The target is a bacterial ASCH domain-containing protein, possibly a single domain of it. Its binding site joins a short helix to a neighboring patch of strands, loops and helix, rich in charged and aromatic side chains. The binder is a nanobody, numbered sequentially along its chain.

Target sequence: MDHGPDAMIALSIRQPYIELILRGIKKIEYRTRPTRRRERVYLYASTILADDPQSWAHLGLDPDELTRGRLVGTVEIVDCTGAPGDYQWRLARPERLAQPIRPLKRPQPMFFYPF

Starting nanobody: QVKLQESGGGLVQPGESLTLSCAVSVRVFSDFTLGWYRQAPGKQREMVASIAFDGSTYYLDSVKGRFTVSRDNTKNTVKLQMNSLKPEDTAIYYCNANRPSSDGTKSYWGQGTQVTVSS

Structure prediction before any mutation:
């Protein structure tokens, strides 16, 4: 039932990248695989933090200040360009959820239905 | 295929200046965070300066006010202006282009350019 045409899928992303997306700073999500999805998705904050000192330095936040293990926002996937091993997923219109939401289904590394 | 090539290193006297340049061959240069790292003998590599796509910058405390990082998105270059050089700035300097990725970190490095400030 939960995967009907109206169900919104979640995209799993490591902090601080979700916070950068929600602030409108990060507009391209790099992936090794393409996507044909052109829809709004939940942003699920992975329990694993990104090992990206430059992004943490530019953000200037303590990792403990950022939510993990929850749905924290939504964003629209509007384009995908690139070549094998190096794809750019263009994101637009990020929206922060008023409150983080616990997914009811087991999170997956990329896409999963949270409910 | 990503290639980074540094230039501009050399031997200088204390108080002198050098400009490092890095040509970066990537598909969408404007979306990368670019930076300069350095590694002195027997020490760990450290981030010296970084410039994000929106022009915001980060500097190591010991180089603030002396070093300036900049990018040229039309020439796909990142530069490090190093003023008031000190012997402790002696190191191999590496250009870095970093792509934030949730399914694998892609960090691209140049081969390095030597900067030596005589003591």

All structures and binding outcomes here are computed, not measured. Each design makes swaps in the incumbent, the best binder so far, and is compared with it.

Problem. Binder Gly104, in CDR3, has no steady target contact. Should Gly104→Asn be avoided?

Solution. No, predicted binding improves greatly, and this design becomes the incumbent. Asn104 packs on target Tyr30, Arg31 and Thr32 and hydrogen-bonds to Asp86 and the Gly85 backbone. Its amide probably fills a polar space that glycine leaves empty.

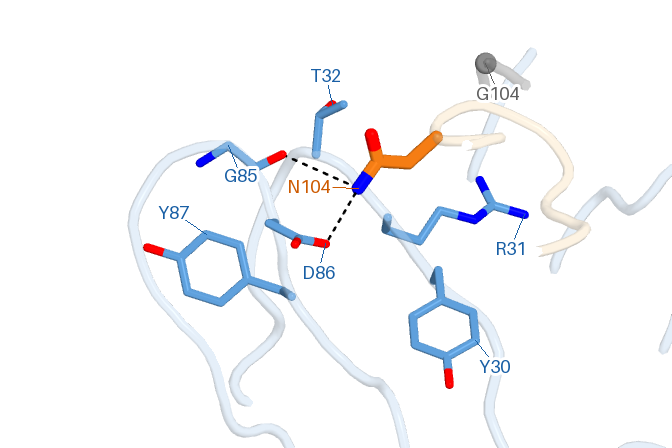
Gly104→Asn, old side chain gray and new orange, with target Tyr30, Arg31, Thr32, Gly85 and Asp86 in blue. In every panel, a dashed line is a polar contact in that particular model; the text counts only contacts that most of the models share.

Problem. Binder Ser50, in CDR2, hydrogen-bonds to target Gln54 and His58. In CDR3, Ser102 bonds to the target's Arg14 backbone, and Asn104 to Gly85 and Asp86. Classify the effect on binding of Ser50→Leu, Ser102→Gly and Asn104→Asp together.

Solution. Predicted binding is sharply decreased, with no reliable docking. Both serine hydroxyls disappear, and Asp104 may repel target Asp86, but these effects cannot be separated.

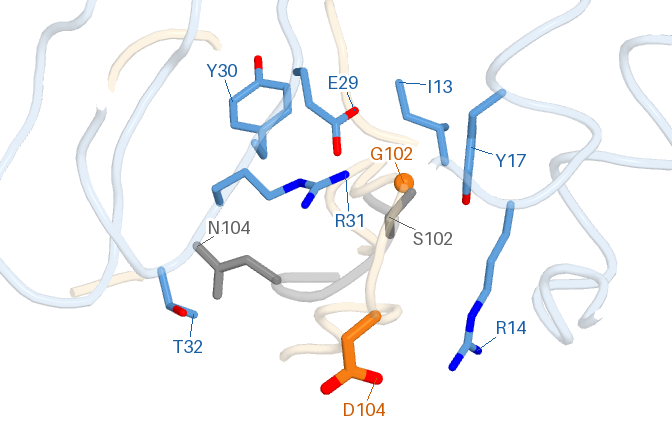
Ser102→Gly and Asn104→Asp near target Arg14, Tyr30, Arg31 and Thr32.

Problem. Binder Ser50 packs on target His58 as well as bonding to it and Gln54. Report the expected outcome of Ser50→Asp alone.

Solution. Binding is likely much impaired, and no convincing complex forms. This spot seems to suit a small, neutral hydroxyl better than a bulkier carboxylate.

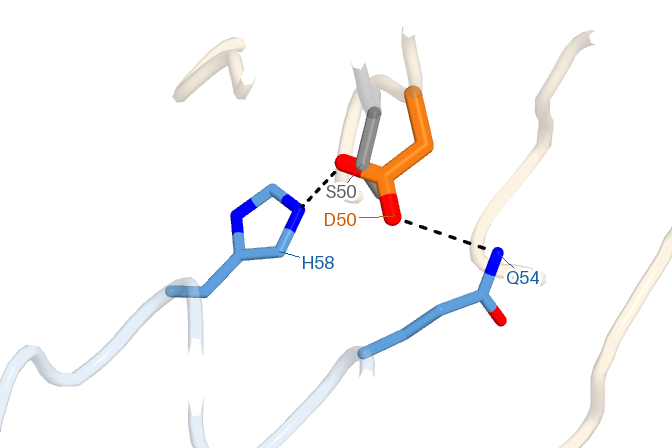
Ser50→Asp beside target Gln54 and His58.

Problem. Binder Tyr58, in CDR2, rests on target Ala57 and His58. Ser101, in CDR3, packs on target Tyr30 and bonds to its backbone. Should Tyr58→Arg with Ser101→Asn leave binding intact?

Solution. No, it is predicted to worsen. Arg58 keeps the packing, but Asn101 loses the hydrogen bond, and binder framework residues Tyr37 and Met47 stop packing on target Gln54. Either loss could contribute.

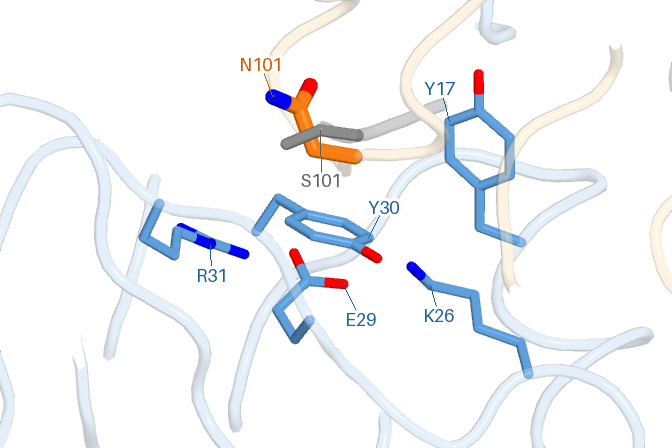
Ser101→Asn near target Tyr17, Glu29 and Tyr30.

Problem. Binder Phe53, in CDR2, packs on target Ile25, Tyr58 on Ala57 and His58, and Ser102 bonds to the Arg14 backbone. Should Phe53→Leu, Tyr58→Phe and Ser102→Thr together be avoided?

Solution. Not necessarily; predicted binding is about the same, and the incumbent stays. Leu53 loses steady contact, and Phe58 retains only target Ala57. Thr102 keeps the hydrogen bond and adds packing on target Arg14 and Arg31, perhaps offsetting those losses.

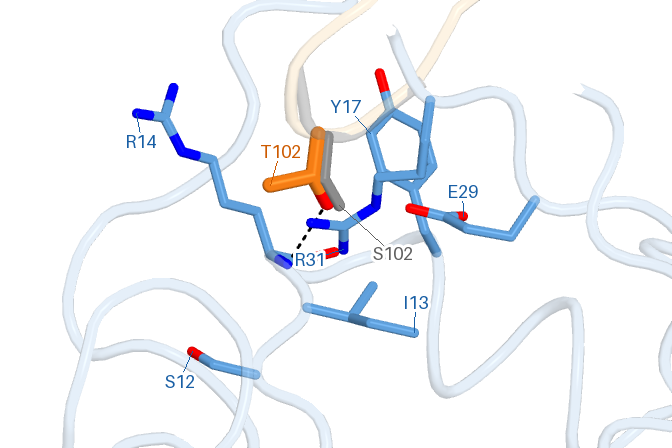
Ser102→Thr near target Ile13, Arg14 and Arg31.

Problem. Binder Lys106, in CDR3, only grazes target Asp86. Classify the effect of Lys106→Arg on binding.

Solution. Predicted binding is greatly decreased. Arg106 bonds to the target's Gly85 backbone, while binder Asn104 loses its own bond there and its packing on target Tyr30 and Arg31. In this loop, arginine appears to displace a more valuable neighbor.

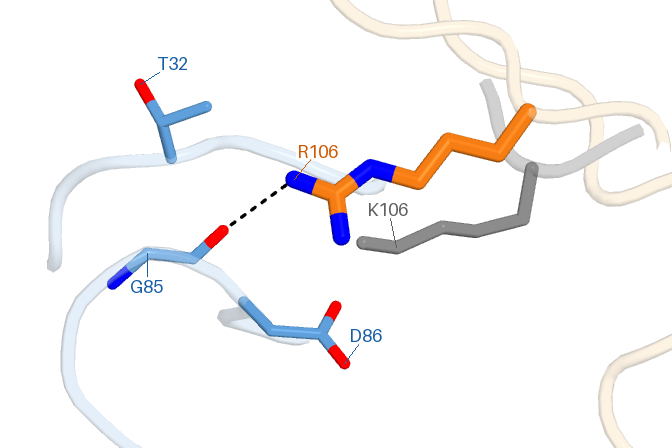
Lys106→Arg near target Thr32, Gly85 and Asp86.

Problem. Binder Asp31, in CDR1, packs on and hydrogen-bonds to target Tyr30. Ser56, in CDR2, bonds to target His58. Report the expected outcome of Asp31→Ile with Ser56→Ile.

Solution. Binding is likely far weaker, with no dependable placement on the target. Isoleucine's side chain cannot supply either hydrogen bond, though which swap matters more is unknown.

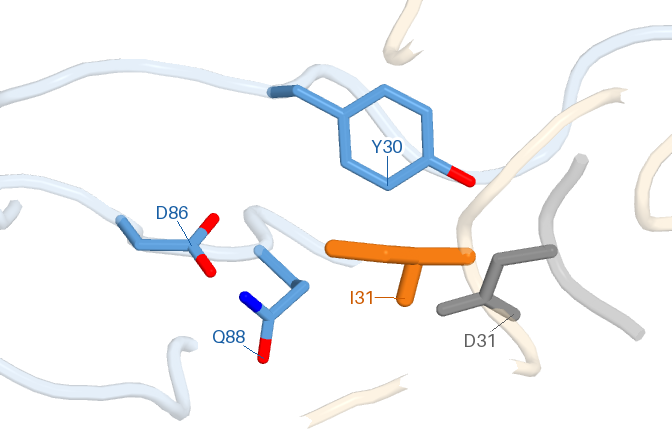
Asp31→Ile near target Tyr30, Asp86 and Gln88.

Problem. Binder Lys106 still lies at the fringe of target Asp86. Should Lys106→Ile leave binding intact?

Solution. No, the model expects a change for the worse. Ile106 finds no steady partner. The contacts explain little, although lysine's charge may help near that acidic residue.

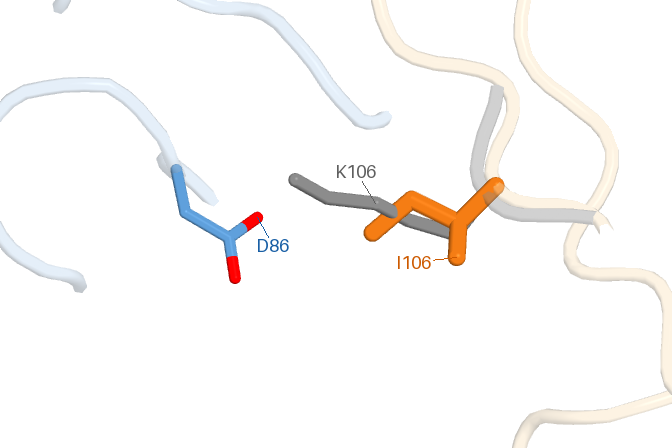
Lys106→Ile near target Asp86.

Problem. Binder Ser50 bonds to target Gln54 and His58, and Ser101 to the Tyr30 backbone. Binder Asp54, in CDR2, brushes target Ile25. Should Ser50→Ala, Asp54→Arg and Ser101→Leu together be avoided?

Solution. Yes, predicted binding drops steeply, and docking becomes uncertain. Losing the hydroxyl at 50 fits the earlier results there, but added bulk at 54 or 101 could also be responsible.

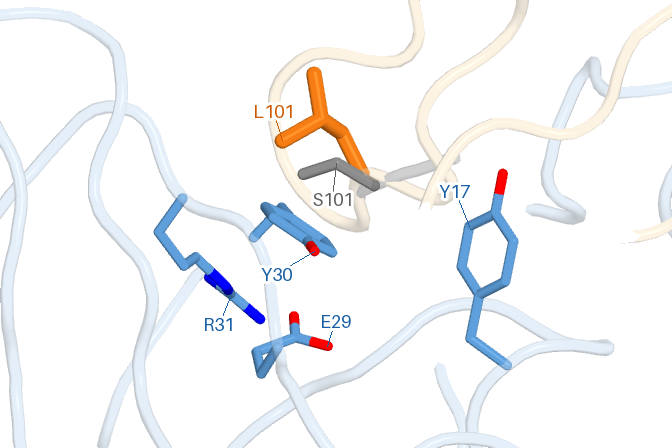
Ser101→Leu near target Tyr17, Glu29 and Tyr30.

Problem. In the binder's CDR3, Arg99 packs on target Tyr30 and forms a salt bridge with Asp86, while Ser101 and Ser102 bond to the Tyr30 and Arg14 backbones. Classify the effect of Arg99→Tyr, Ser101→Arg and Ser102→His together.

Solution. Predicted binding is strongly decreased, and no credible complex emerges. Tyrosine cannot form the salt bridge, and large replacements for the serines may crowd the loop.

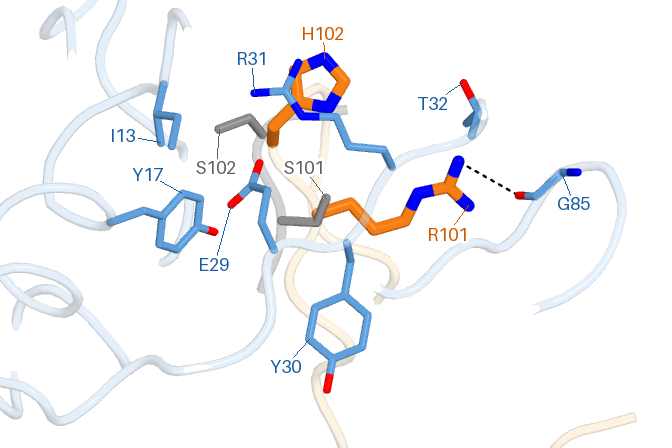
Ser101→Arg and Ser102→His near target Tyr17, Glu29, Tyr30 and Arg31.

Problem. Binder Tyr58 rests on target Ala57 and His58. Asp103, in CDR3, packs on target Arg31 and bonds to the Thr32 backbone. Report the expected outcome of Tyr58→Arg with Asp103→Phe.

Solution. Binding is likely comparable, so the incumbent stands. Both new residues keep the packing, but Phe103 gives up the hydrogen bond. Binder Tyr37 and Asn96 gain bonds to target Gln54, possibly compensating.

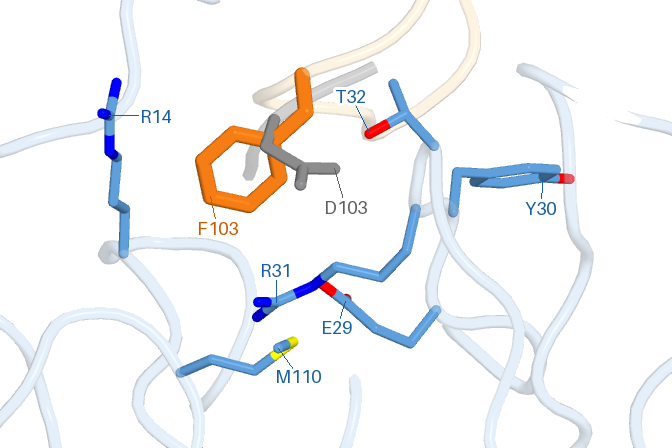
Asp103→Phe near target Arg14, Arg31 and Thr32.

Problem. Binder Ser101 contacts target Tyr30, and Asp103 contacts Arg31 and Thr32. Should Ser101→Asn with Asp103→Met leave binding intact?

Solution. No, predicted binding weakens. Asn101 holds on to target Tyr30, but Met103 trades its old contacts for a backbone bond to target Arg14. Binder Ser102 loses its bond, and Asn104 its packing on target Tyr30 and Arg31, suggesting an unfavorable loop shift.

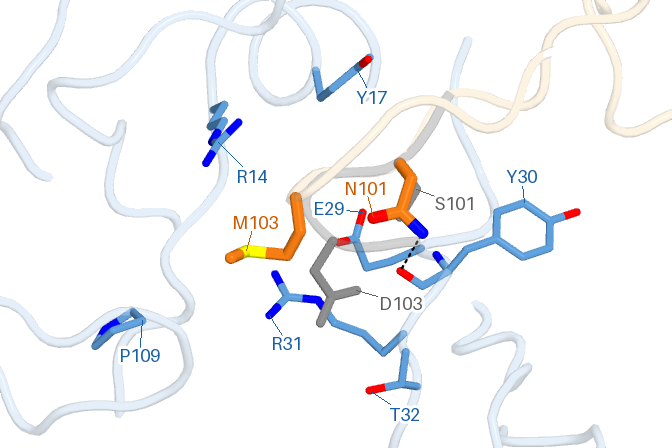
Ser101→Asn and Asp103→Met near target Arg14, Tyr17, Tyr30 and Arg31.

Problem. Binder Thr33, in CDR1, packs on target Gln54, and Ser102 bonds to the target's Arg14 backbone. Should Thr33→Asp with Ser102→Asp be avoided?

Solution. No, predicted binding rises, and both swaps enter the incumbent. Asp33 still packs on target Gln54. Asp102 forms salt bridges with target Arg14 and Arg31 and packs on Ile13 and Tyr17. The arginines plausibly outweigh repulsion from nearby target Glu29, though neither swap is tested alone.

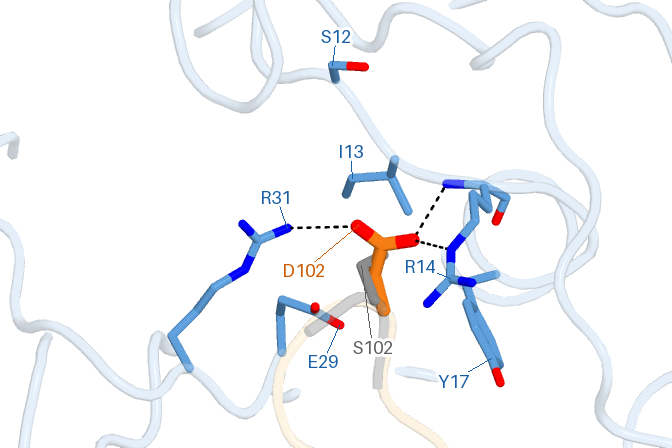
Ser102→Asp among target Ile13, Arg14, Tyr17, Glu29 and Arg31.

Problem. Binder Asp54 now packs on target Ile25, Ser101 bonds to Tyr17 and Tyr30, and Lys106 has no steady contact. Classify the effect of Asp54→Tyr, Ser101→Gly and Lys106→Arg together.

Solution. Predicted binding is increased, and all three swaps carry forward. Tyr54 packs on target Ile25, Gly101 makes only glancing contact, and Arg106 bonds to the target's Gly85 backbone. This time binder Asn104 keeps its Gly85 bond, although Asp102 loses its salt bridge to target Arg14. An aromatic ring may suit Ile25, and glycine may let the altered loop accommodate arginine, but no single swap can take the credit.

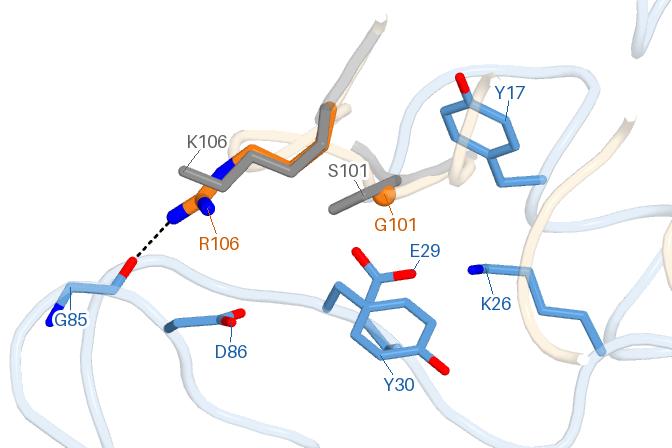
Ser101→Gly and Lys106→Arg near target Tyr17, Tyr30, Gly85 and Asp86.

Problem. Binder Pro100, in CDR3, packs on target Tyr17, and its backbone bonds to Lys26. Report the expected outcome of Pro100→Leu.

Solution. Binding is likely impaired. Leu100 keeps those contacts and reaches target Leu59, but binder Met47 loses packing on target Pro53 and Ala57. Proline's rigidity may matter more than extra hydrophobic surface.

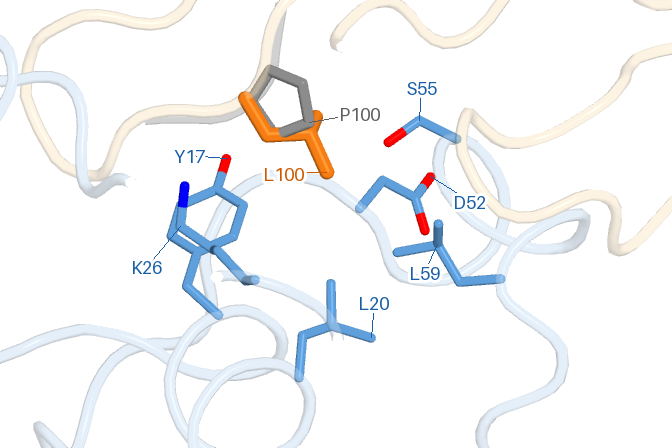
Pro100→Leu among target Tyr17, Leu20, Lys26 and Leu59.

Problem. Binder Ser56 packs on target His58 and bonds to it through side chain and backbone. Should Ser56→Asp leave binding intact?

Solution. Yes, predicted binding is essentially unchanged, and the incumbent remains. Asp56 scarcely reaches target His58, but binder Phe53 and Tyr54 gain packing on target Lys26 and Leu20, which may balance the loss.

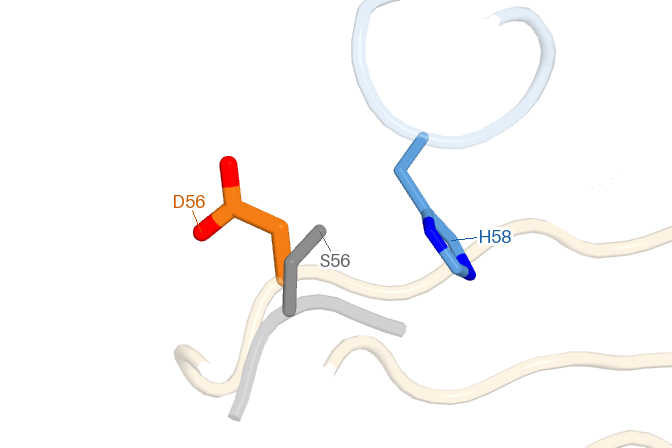
Ser56→Asp beside target His58.

The best design carries Thr33→Asp, Asp54→Tyr, Ser101→Gly, Ser102→Asp, Gly104→Asn and Lys106→Arg. Its interface is confidently modelled, and its predicted binding far exceeds that of the start.

Final nanobody: QVKLQESGGGLVQPGESLTLSCAVSVRVFSDFDLGWYRQAPGKQREMVASIAFYGSTYYLDSVKGRFTVSRDNTKNTVKLQMNSLKPEDTAIYYCNANRPGDDNTRSYWGQGTQVTVSS

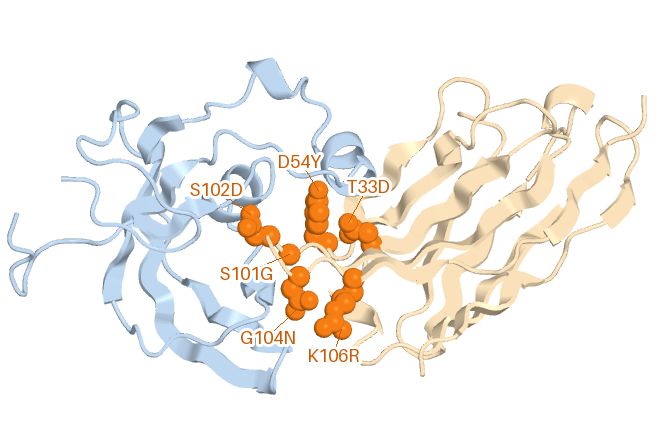
The whole final complex, target pale blue and binder pale orange, with side chains that differ from the start as orange spheres.

The predictions favor a binder whose CDR3 carries much of the interface. They support a neutral amide at binder 104 for target Gly85 and Asp86, and proline at 100 against target Tyr17. With less direct evidence, they favor a small residue at 101, an acid at 102 among the target's arginines, and arginine at 99 opposite target Asp86. Outside that loop, they favor serine at binder 50 for target Gln54 and His58, while the best design also keeps Asp31 on target Tyr30 and sets aromatic rings at 53 and 54 against target Ile25.

Binder positions 56, 58 and 103 appear more forgiving. The predictions discourage replacing Ser50, enlarging 101, and removing the positive charge at 106, where arginine helps or is tolerated only alongside other swaps. Above all, they warn against gaining a contact at the cost of Asn104's hold on the target.